# Designing a nanobody against a copper amine oxidase N-terminal domain-containing protein

The target is a copper amine oxidase N-terminal domain-containing protein from Anaerosphaera.

Target sequence: MKKKLFSLLLLFTLLLGISQPTNAQEPIKIWLNGEYLKTDVEPYIENNRTLVPVRVISENFGYEVLWDENSQKITIQDAEVHLELTIGITIAKGKSIDNKTLLLNLDEPAQIKNNRTFVPIRFIAEQFGVNVDWDGENRTVVIGDGYTKPTK

Starting nanobody, the first parent (both chains numbered sequentially as shown): QVQLVESGGGLVQAGGSLRLSCAASGFTGSIINTRWYRQAPGKEREWVAAIRFIGGRIYYADSVKGRFTISRDNAKNTVYLQMNSLKPEDTAVYYCNVKSKTAQGSHEEYWGQGTQVTVSA

This is the structural model for those sequences.
Amino acid sequence: MKKKLFSLLLLFTLLLGISQPTNAQEPIKIWLNGEYLKTDVEPYIENNRTLVPVRVISENFGYEVLWDENSQKITIQDAEVHLELTIGITIAKGKSIDNKTLLLNLDEPAQIKNNRTFVPIRFIAEQFGVNVDWDGENRTVVIGDGYTKPTK
Amino acid sequence: QVQLVESGGGLVQAGGSLRLSCAASGFTGSIINTRWYRQAPGKEREWVAAIRFIGGRIYYADSVKGRFTISRDNAKNTVYLQMNSLKPEDTAVYYCNVKSKTAQGSHEEYWGQGTQVTVSA
């Protein structure tokens, strides 16, 4: 009787365990200063750092984004700003408006996931001069001002 | 129709002041940034100042830093360039440039027709 009950419990536990790995979490959204971004590129968390898609965000700030496949380098620029990131490297290069070269530390390296480049959200906050926040209830990365937490 | 109208140019003696305005109308989306450029006769157009509408960060070219101030009035949809301590080297046509995001998410860039600033010695 004990062996049969143990075997039945083990089989029942295996069936329940088969259903355990679910990735049905709601997608993480990006809200950028007045609107949700329409993108299929979802932020993710690695080593307690939020990683965000750099191209779509930078372009929404009006930056030009250039990719060099040979050097694995992303350039983010306009008339006032110049930033260079290299995939897998935790040190980025910036130029101040005074044309000084700045070495910028990232909490996580610039990295590729699903053919998109991601950077720590802290890089966006610091380099683009904007507030960032996290709305855990609504799974939303908040960039800029004017976000009102949705209610039911 | 999108319209950018620069105004406030004129003739001023060295050491004087002028206030330029860039009034924007007819946009269907949101403004990303506004920039001032200038072009002296026989020279390339040069960037002068910028204000970003997200985050509010402001930038100046070294040649005008401390003398020029960019600001915006959201109620009037207008960006200003206060120009103090003017020098003959500031003589140029001043252009405003606006980058905006359409309702469809694409970016558009617009230029005004310019306003003449002349600084006499």

The structures and binding effects described here, however plausible, are all computed predictions, not measurements.

## 1. p.Arg35Asn + p.Gly55Leu + p.Arg57Leu

In the parent, Arg35 in CDR1 formed salt bridges with target Asp78 and Glu80. In CDR2, Gly55 grazed target Gly129 and Val130, while the Arg57 side chain hydrogen-bonded to the backbone of target Gln127.

Note on this triple variant: predicted binding went down, so the parent stayed as it was. The modelled pose shifted. Asn35 had no lasting contact, Leu55 lay against target Val81, Gly94, Lys95, Leu102 and Leu104 while its backbone hydrogen-bonded to Gln127, and Leu57 met Ser96 and Leu102. A likely factor is the loss of Arg35's positive charge opposite two acids.

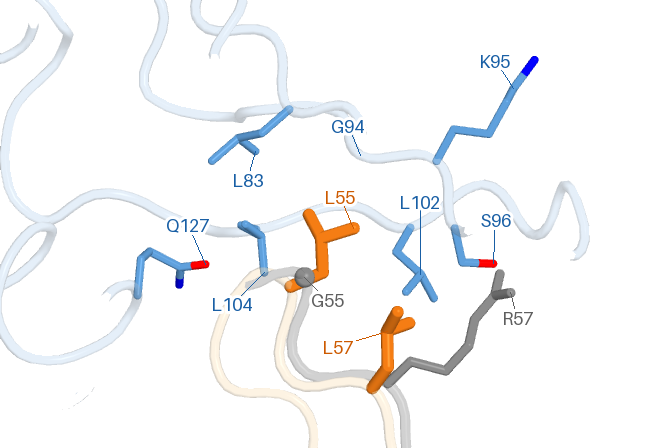
Close-up of p.Gly55Leu and p.Arg57Leu, with the old side chains in gray, the new ones in orange and target residues including Leu102, Leu104 and Gln127 in blue; the old binder is laid onto the new pose. These views use one predicted model apiece and draw its polar contacts as dashes; the text goes by what most predictions agree on, which may be fewer bonds.

## 2. p.Ile32Val + p.Arg52Tyr + p.Tyr59Trp

Ile32 in CDR1 lightly touched target Asn60, Phe61 and Gly62. In CDR2, Arg52 made a salt bridge with target Asp78, a side-chain hydrogen bond to the backbone of Phe61 and a contact with Tyr63. Tyr59 rested on Glu80 and Val81.

This variant behaved as a compromised binder in the predictions, and the parent was kept. The pose moved again: Val32 met target Gly129, Tyr52 met Phe61 and Val130, and Trp59 met Leu32, Asn33 and Phe61. Tyrosine is uncharged, so it probably could not replace the salt bridge Arg52 had made.

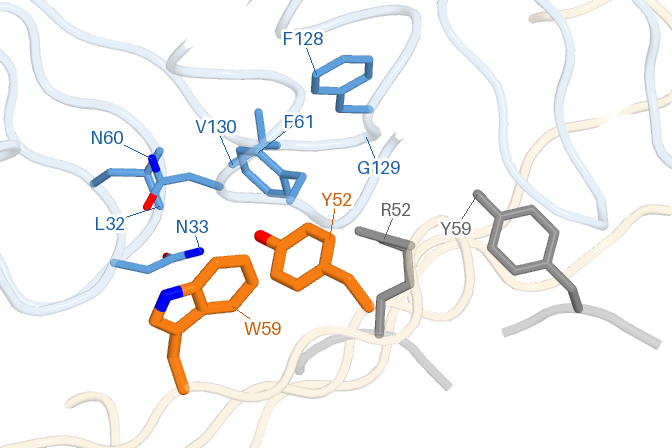
Close-up of p.Arg52Tyr and p.Tyr59Trp, with target residues including Leu32, Asn33, Phe61 and Val130.

## 3. p.Arg57Tyr + p.His107Glu

Both original side chains hydrogen-bonded to the target's backbone, Arg57 at Gln127 and His107, in CDR3, at Glu59.

The p.Arg57Tyr + p.His107Glu variant was predicted to bind the target far worse, and the parent did not change. The model gave no pose reliable enough to show new contacts. One possible reason is that Glu107 placed a negative charge near target Glu59.

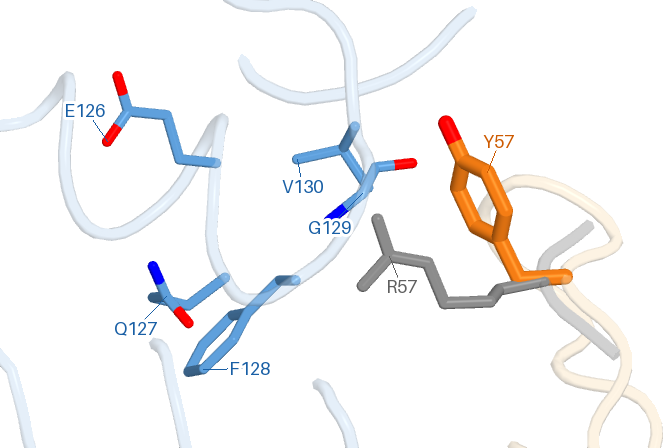
Close-up of p.Arg57Tyr, with the variant laid onto the parent's pose and target residues including Glu126, Gln127 and Gly129.

## 4. p.Lys99Gly + p.His107Phe

Both mutations fell in CDR3. The Lys99 side chain hydrogen-bonded to the backbone of target Gly62, and His107 did the same at Glu59.

Note on this double variant: predicted binding went up, and it became the new parent. Phe107 now lay against target Gly62, while Gly99 had no lasting contact. Framework Trp47 also lost its contact with Ala79. The listed contacts, more lost than gained, do not explain the improvement, and the two mutations were not separated.

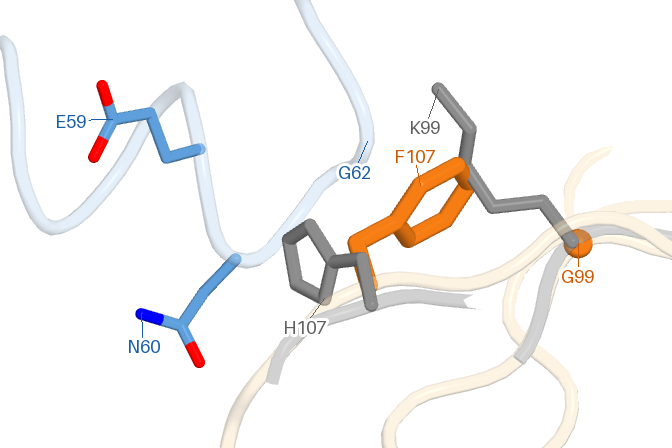
Close-up of p.His107Phe and p.Lys99Gly, with target residues Glu59, Asn60 and Gly62.

## 5. p.Arg52Gly + p.Ile54Leu + p.Tyr59Arg

All three positions are in CDR2. Arg52 still held target Asp78, Tyr63 and the Phe61 backbone. Ile54 sat against Asn33, Phe61 and Val130, and Tyr59 against Glu80, Val81 and Ile97.

This variant behaved as a severely compromised binder in the predictions, leaving the parent in place. No dependable interface came out of the modelling. Glycine has no side chain with which to meet Asp78, which may have contributed.

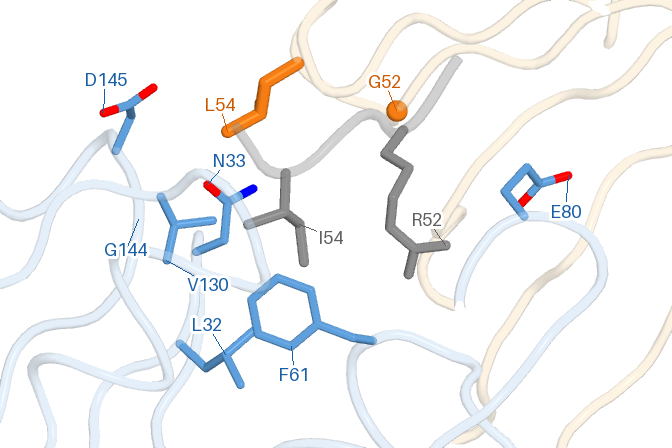
Close-up of p.Ile54Leu and p.Arg52Gly, with the variant laid onto the parent's pose and target residues including Asn33, Phe61, Glu80 and Val130.

## 6. p.Ala50Arg + p.Gly55Glu + p.Tyr59Asn

Ala50 in CDR2 sat against target Glu80. Gly55 only skimmed Gly129 and Val130, and Tyr59 covered Glu80, Val81 and Ile97.

The triple variant was predicted to bind the target far worse, and the parent carried on. Its new contacts could not be read with confidence. Arg50 has a charge that should suit Glu80, so its much greater size than alanine may have been the problem.

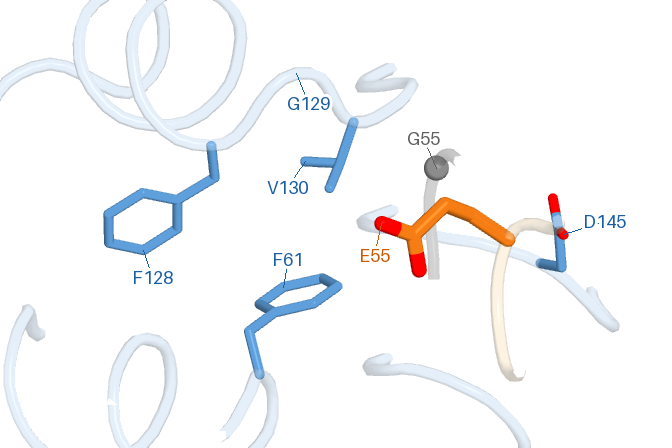
Close-up of p.Gly55Glu, with target residues including Phe61, Gly129, Val130 and Asp145.

## 7. p.Arg57Asn + p.Phe107His + p.Glu109Asp

The Arg57 side chain hydrogen-bonded to the backbone of target Glu126 and Gln127. Phe107 lay on Gly62, and Glu109, also in CDR3, had no lasting contact.

Note on this triple variant: predicted binding went down sharply, and the parent was retained. The model did not settle on a trustworthy interface. Asparagine is polar but shorter than arginine, so it may not have reached the same backbone.

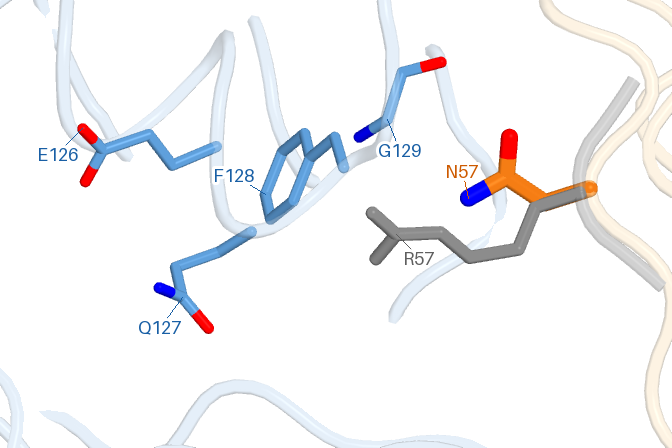
Close-up of p.Arg57Asn, with the variant laid onto the parent's pose and target residues Glu126, Gln127, Phe128 and Gly129.

## 8. p.Arg35Pro + p.Lys101Leu + p.Phe107Leu

Arg35 bridged target Asp78 and Glu80 and touched Ala79. Lys101 in CDR3 made a salt bridge with Glu35 and a hydrogen bond to Asn60. Phe107 covered Gly62.

This variant behaved as a badly weakened binder in the predictions, so nothing was carried forward. No new contact could be assigned reliably. The mutations removed two positive charges that had faced target acids, a plausible cause.

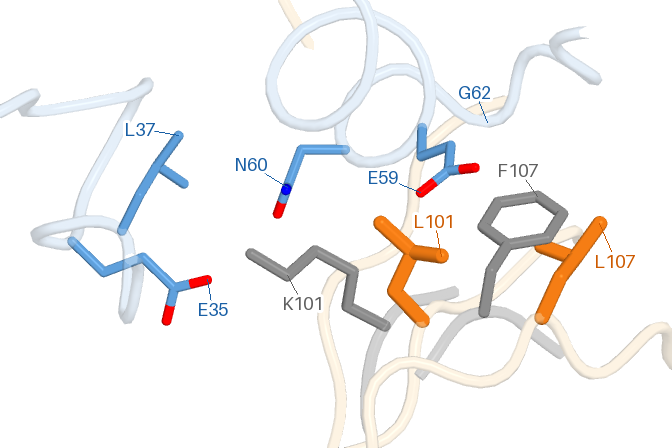
Close-up of p.Lys101Leu and p.Phe107Leu, with the variant laid onto the parent's pose and target residues including Glu35, Glu59, Asn60 and Gly62.

## 9. p.Ile32Asn + p.Ala50Lys + p.Ile54Asn

Ile32 and Ile54 both lay against target Phe61, with Ile54 also reaching Asn33 and Val130. Ala50 sat on Glu80.

The triple variant was predicted to bind the target far worse, and the parent remained. The predicted complex was too uncertain to interpret. Polar asparagines probably suited Phe61 less well than the greasy isoleucines.

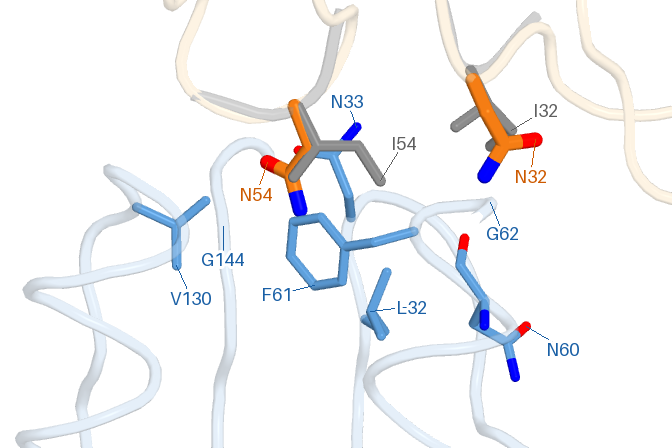
Close-up of p.Ile54Asn and p.Ile32Asn, with the variant laid onto the parent's pose and target residues including Asn33, Phe61 and Val130.

## 10. p.Arg35Ala + p.Arg57Leu

Arg35 paired with target Asp78 and Glu80, and the Arg57 side chain hydrogen-bonded to the backbone of Glu126 and Gln127.

Note on this double variant: predicted binding dropped heavily, and the parent stood. Neither new side chain could be placed with confidence. Alanine cannot restore the charge pairing at position 35, though Leu57 may share the blame.

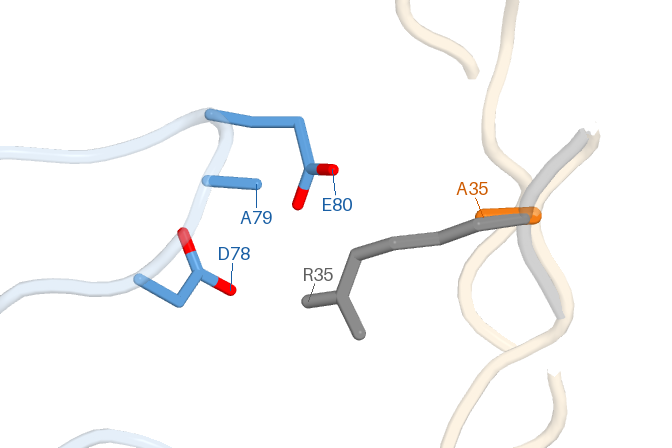
Close-up of p.Arg35Ala, with the variant laid onto the parent's pose and target residues Asp78, Ala79 and Glu80.

## 11. p.Ser30Arg + p.Asn33Val + p.Gly55Ser

In CDR1, Ser30 had no lasting contact and Asn33 only brushed target Phe61. Gly55 still skimmed Gly129 and Val130.

This variant behaved as an improved binder in the predictions and became the parent. Arg30 formed a salt bridge with target Asp145, Ser55 settled against Gly129, and Val33 touched nothing steadily. Elsewhere, Trp47 regained Ala79, while Arg35 lost Ala79 and Ile54 lost Phe61. The new charge pair at Asp145 is the likeliest contributor, but it was not tested alone.

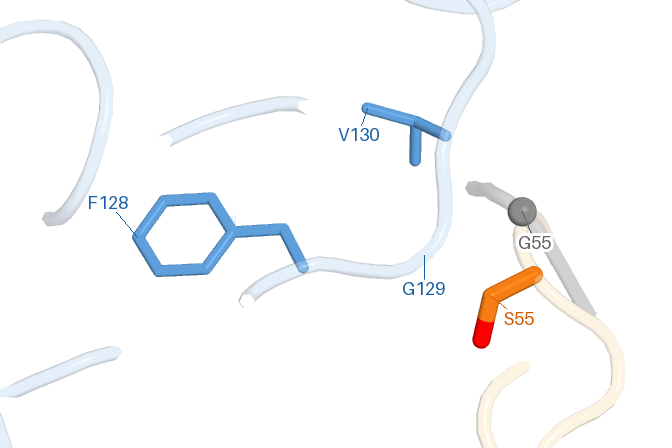
Close-up of p.Gly55Ser, with target residues Phe128, Gly129 and Val130.

## 12. p.Arg52Tyr + p.Ser55Pro + p.Tyr59Leu

Arg52 held target Asp78, Tyr63 and the Phe61 backbone. Ser55 rested on Gly129, and Tyr59 on Glu80, Val81 and Ile97.

The triple variant was predicted to bind the target far worse, and the parent was not replaced. Its interface could not be modelled reliably. As in the second variant, Tyr52 lacked the charge to pair with Asp78, a probable factor among three.

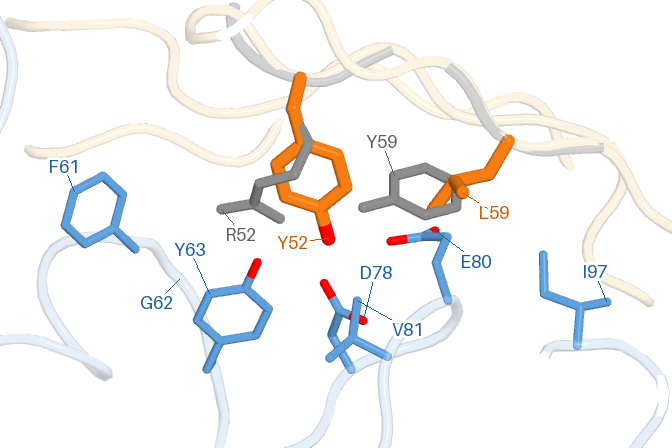
Close-up of p.Arg52Tyr and p.Tyr59Leu, with the variant laid onto the parent's pose and target residues including Phe61, Asp78, Glu80 and Val81.

## 13. p.Ile32Tyr + p.Tyr59Ala + p.Lys101Leu

Ile32 lay on target Phe61, and Tyr59 on Glu80, Val81 and Ile97. Lys101 paired with Glu35 and hydrogen-bonded to Asn60.

Note on this triple variant: predicted binding fell steeply, and the parent held. The modelling offered no firm new contacts. Leu101 could not form a salt bridge with Glu35, which may explain part of the loss.

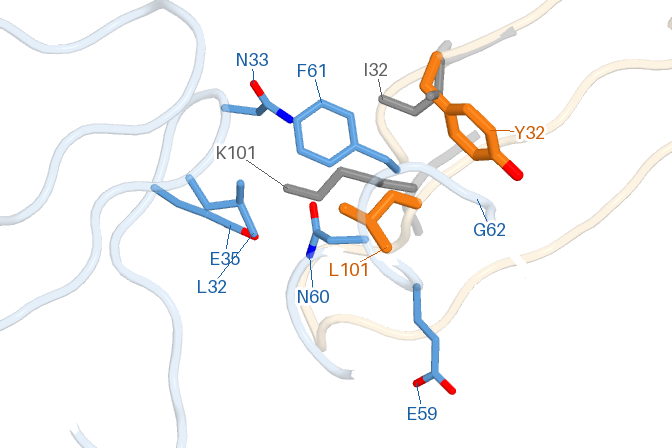
Close-up of p.Lys101Leu and p.Ile32Tyr, with the variant laid onto the parent's pose and target residues including Glu35, Asn60 and Phe61.

## 14. p.Arg52Lys + p.Ile58Lys + p.Thr102Ile

Arg52 made its usual contacts with target Asp78, Tyr63 and the Phe61 backbone. Ile58 in CDR2 and Thr102 in CDR3 had no lasting contacts.

This variant behaved as an improved binder in the predictions and took over as parent. Lys52 bridged both Asp78 and Glu80, giving up Phe61's backbone and Tyr63. Lys58 and Ile102 still touched nothing steadily. Elsewhere, the Gln104 side chain gained a hydrogen bond to the backbone of Tyr36, Arg35 and Ile54 regained Ala79 and Phe61, and Tyr59 lost Ile97. Keeping a positive charge beside the two acids probably helped.

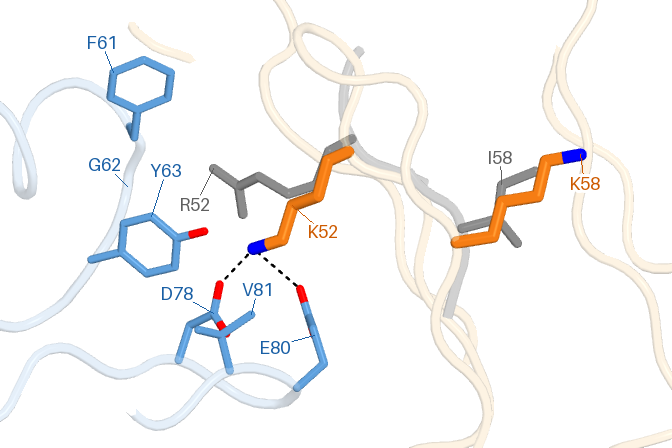
Close-up of p.Arg52Lys and p.Ile58Lys, with target residues including Phe61, Tyr63, Asp78 and Glu80.

## 15. p.Lys52Arg + p.Arg57Glu + p.Gln104Gly

Lys52 bridged target Asp78 and Glu80. The Arg57 side chain hydrogen-bonded to the backbone of Glu126 and Gln127, and Gln104 to that of Tyr36 and Lys38, while also touching Glu35 and Leu37.

The triple variant was predicted to bind the target far worse, and the parent survived. No reliable contacts replaced the old ones. Arg52 had served in earlier parents, so suspicion falls more on the other two mutations; Glu57, for one, may have been repelled by nearby Glu126.

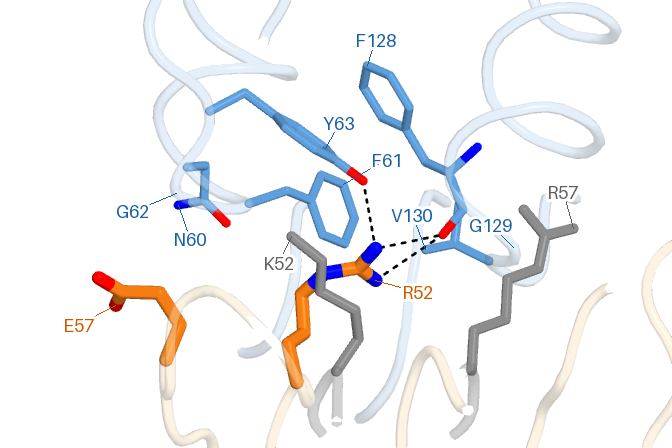
Close-up of p.Lys52Arg and p.Arg57Glu, with target residues including Phe61, Tyr63, Phe128 and Gly129.

## The final design

The p.Arg52Lys + p.Ile58Lys + p.Thr102Ile variant, built on the two earlier improvements, finished as the best design, predicted to bind far better than the starting nanobody.

Final nanobody sequence: QVQLVESGGGLVQAGGSLRLSCAASGFTGRIIVTRWYRQAPGKEREWVAAIKFISGRKYYADSVKGRFTISRDNAKNTVYLQMNSLKPEDTAVYYCNVGSKIAQGSFEEYWGQGTQVTVSA

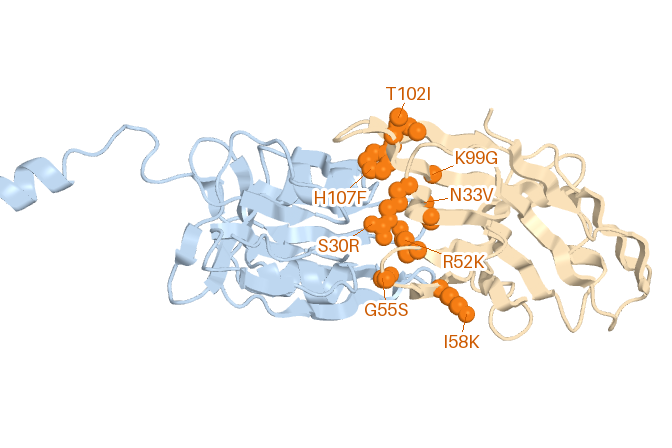
The whole final complex, with the target in pale blue, the binder in pale orange and the side chains that differ from the start as orange spheres.

## What this target wants from a binder

The predictions favor positive side chains opposite the target's acids: Arg35 and Lys52 at Asp78 and Glu80, Lys101 at Glu35, and Arg30 at Asp145. Every uncharged replacement tried at 35, 52 or 101 came out worse.

They also favor isoleucine at 32 and 54 near Phe61, tyrosine at 59 over Glu80 and Val81, and phenylalanine at 107 by Gly62. Even close substitutes, Val32 and Leu54, appeared only in weaker variants. Arg57 and Gln104 seem worth keeping for their side-chain hydrogen bonds to the target's backbone.

Small residues look best at 50 and 55: alanine beside Glu80, and serine against Gly129. Lysine or arginine at 50, and leucine, glutamate or proline at 55, all came with losses. Acidic side chains near Glu59 or Glu126 are best avoided.

These lessons carry doubt, because mutations always came in groups and none was isolated. The changes at 33, 58, 99 and 102 rode along in improved variants without lasting contacts of their own, so their value remains open.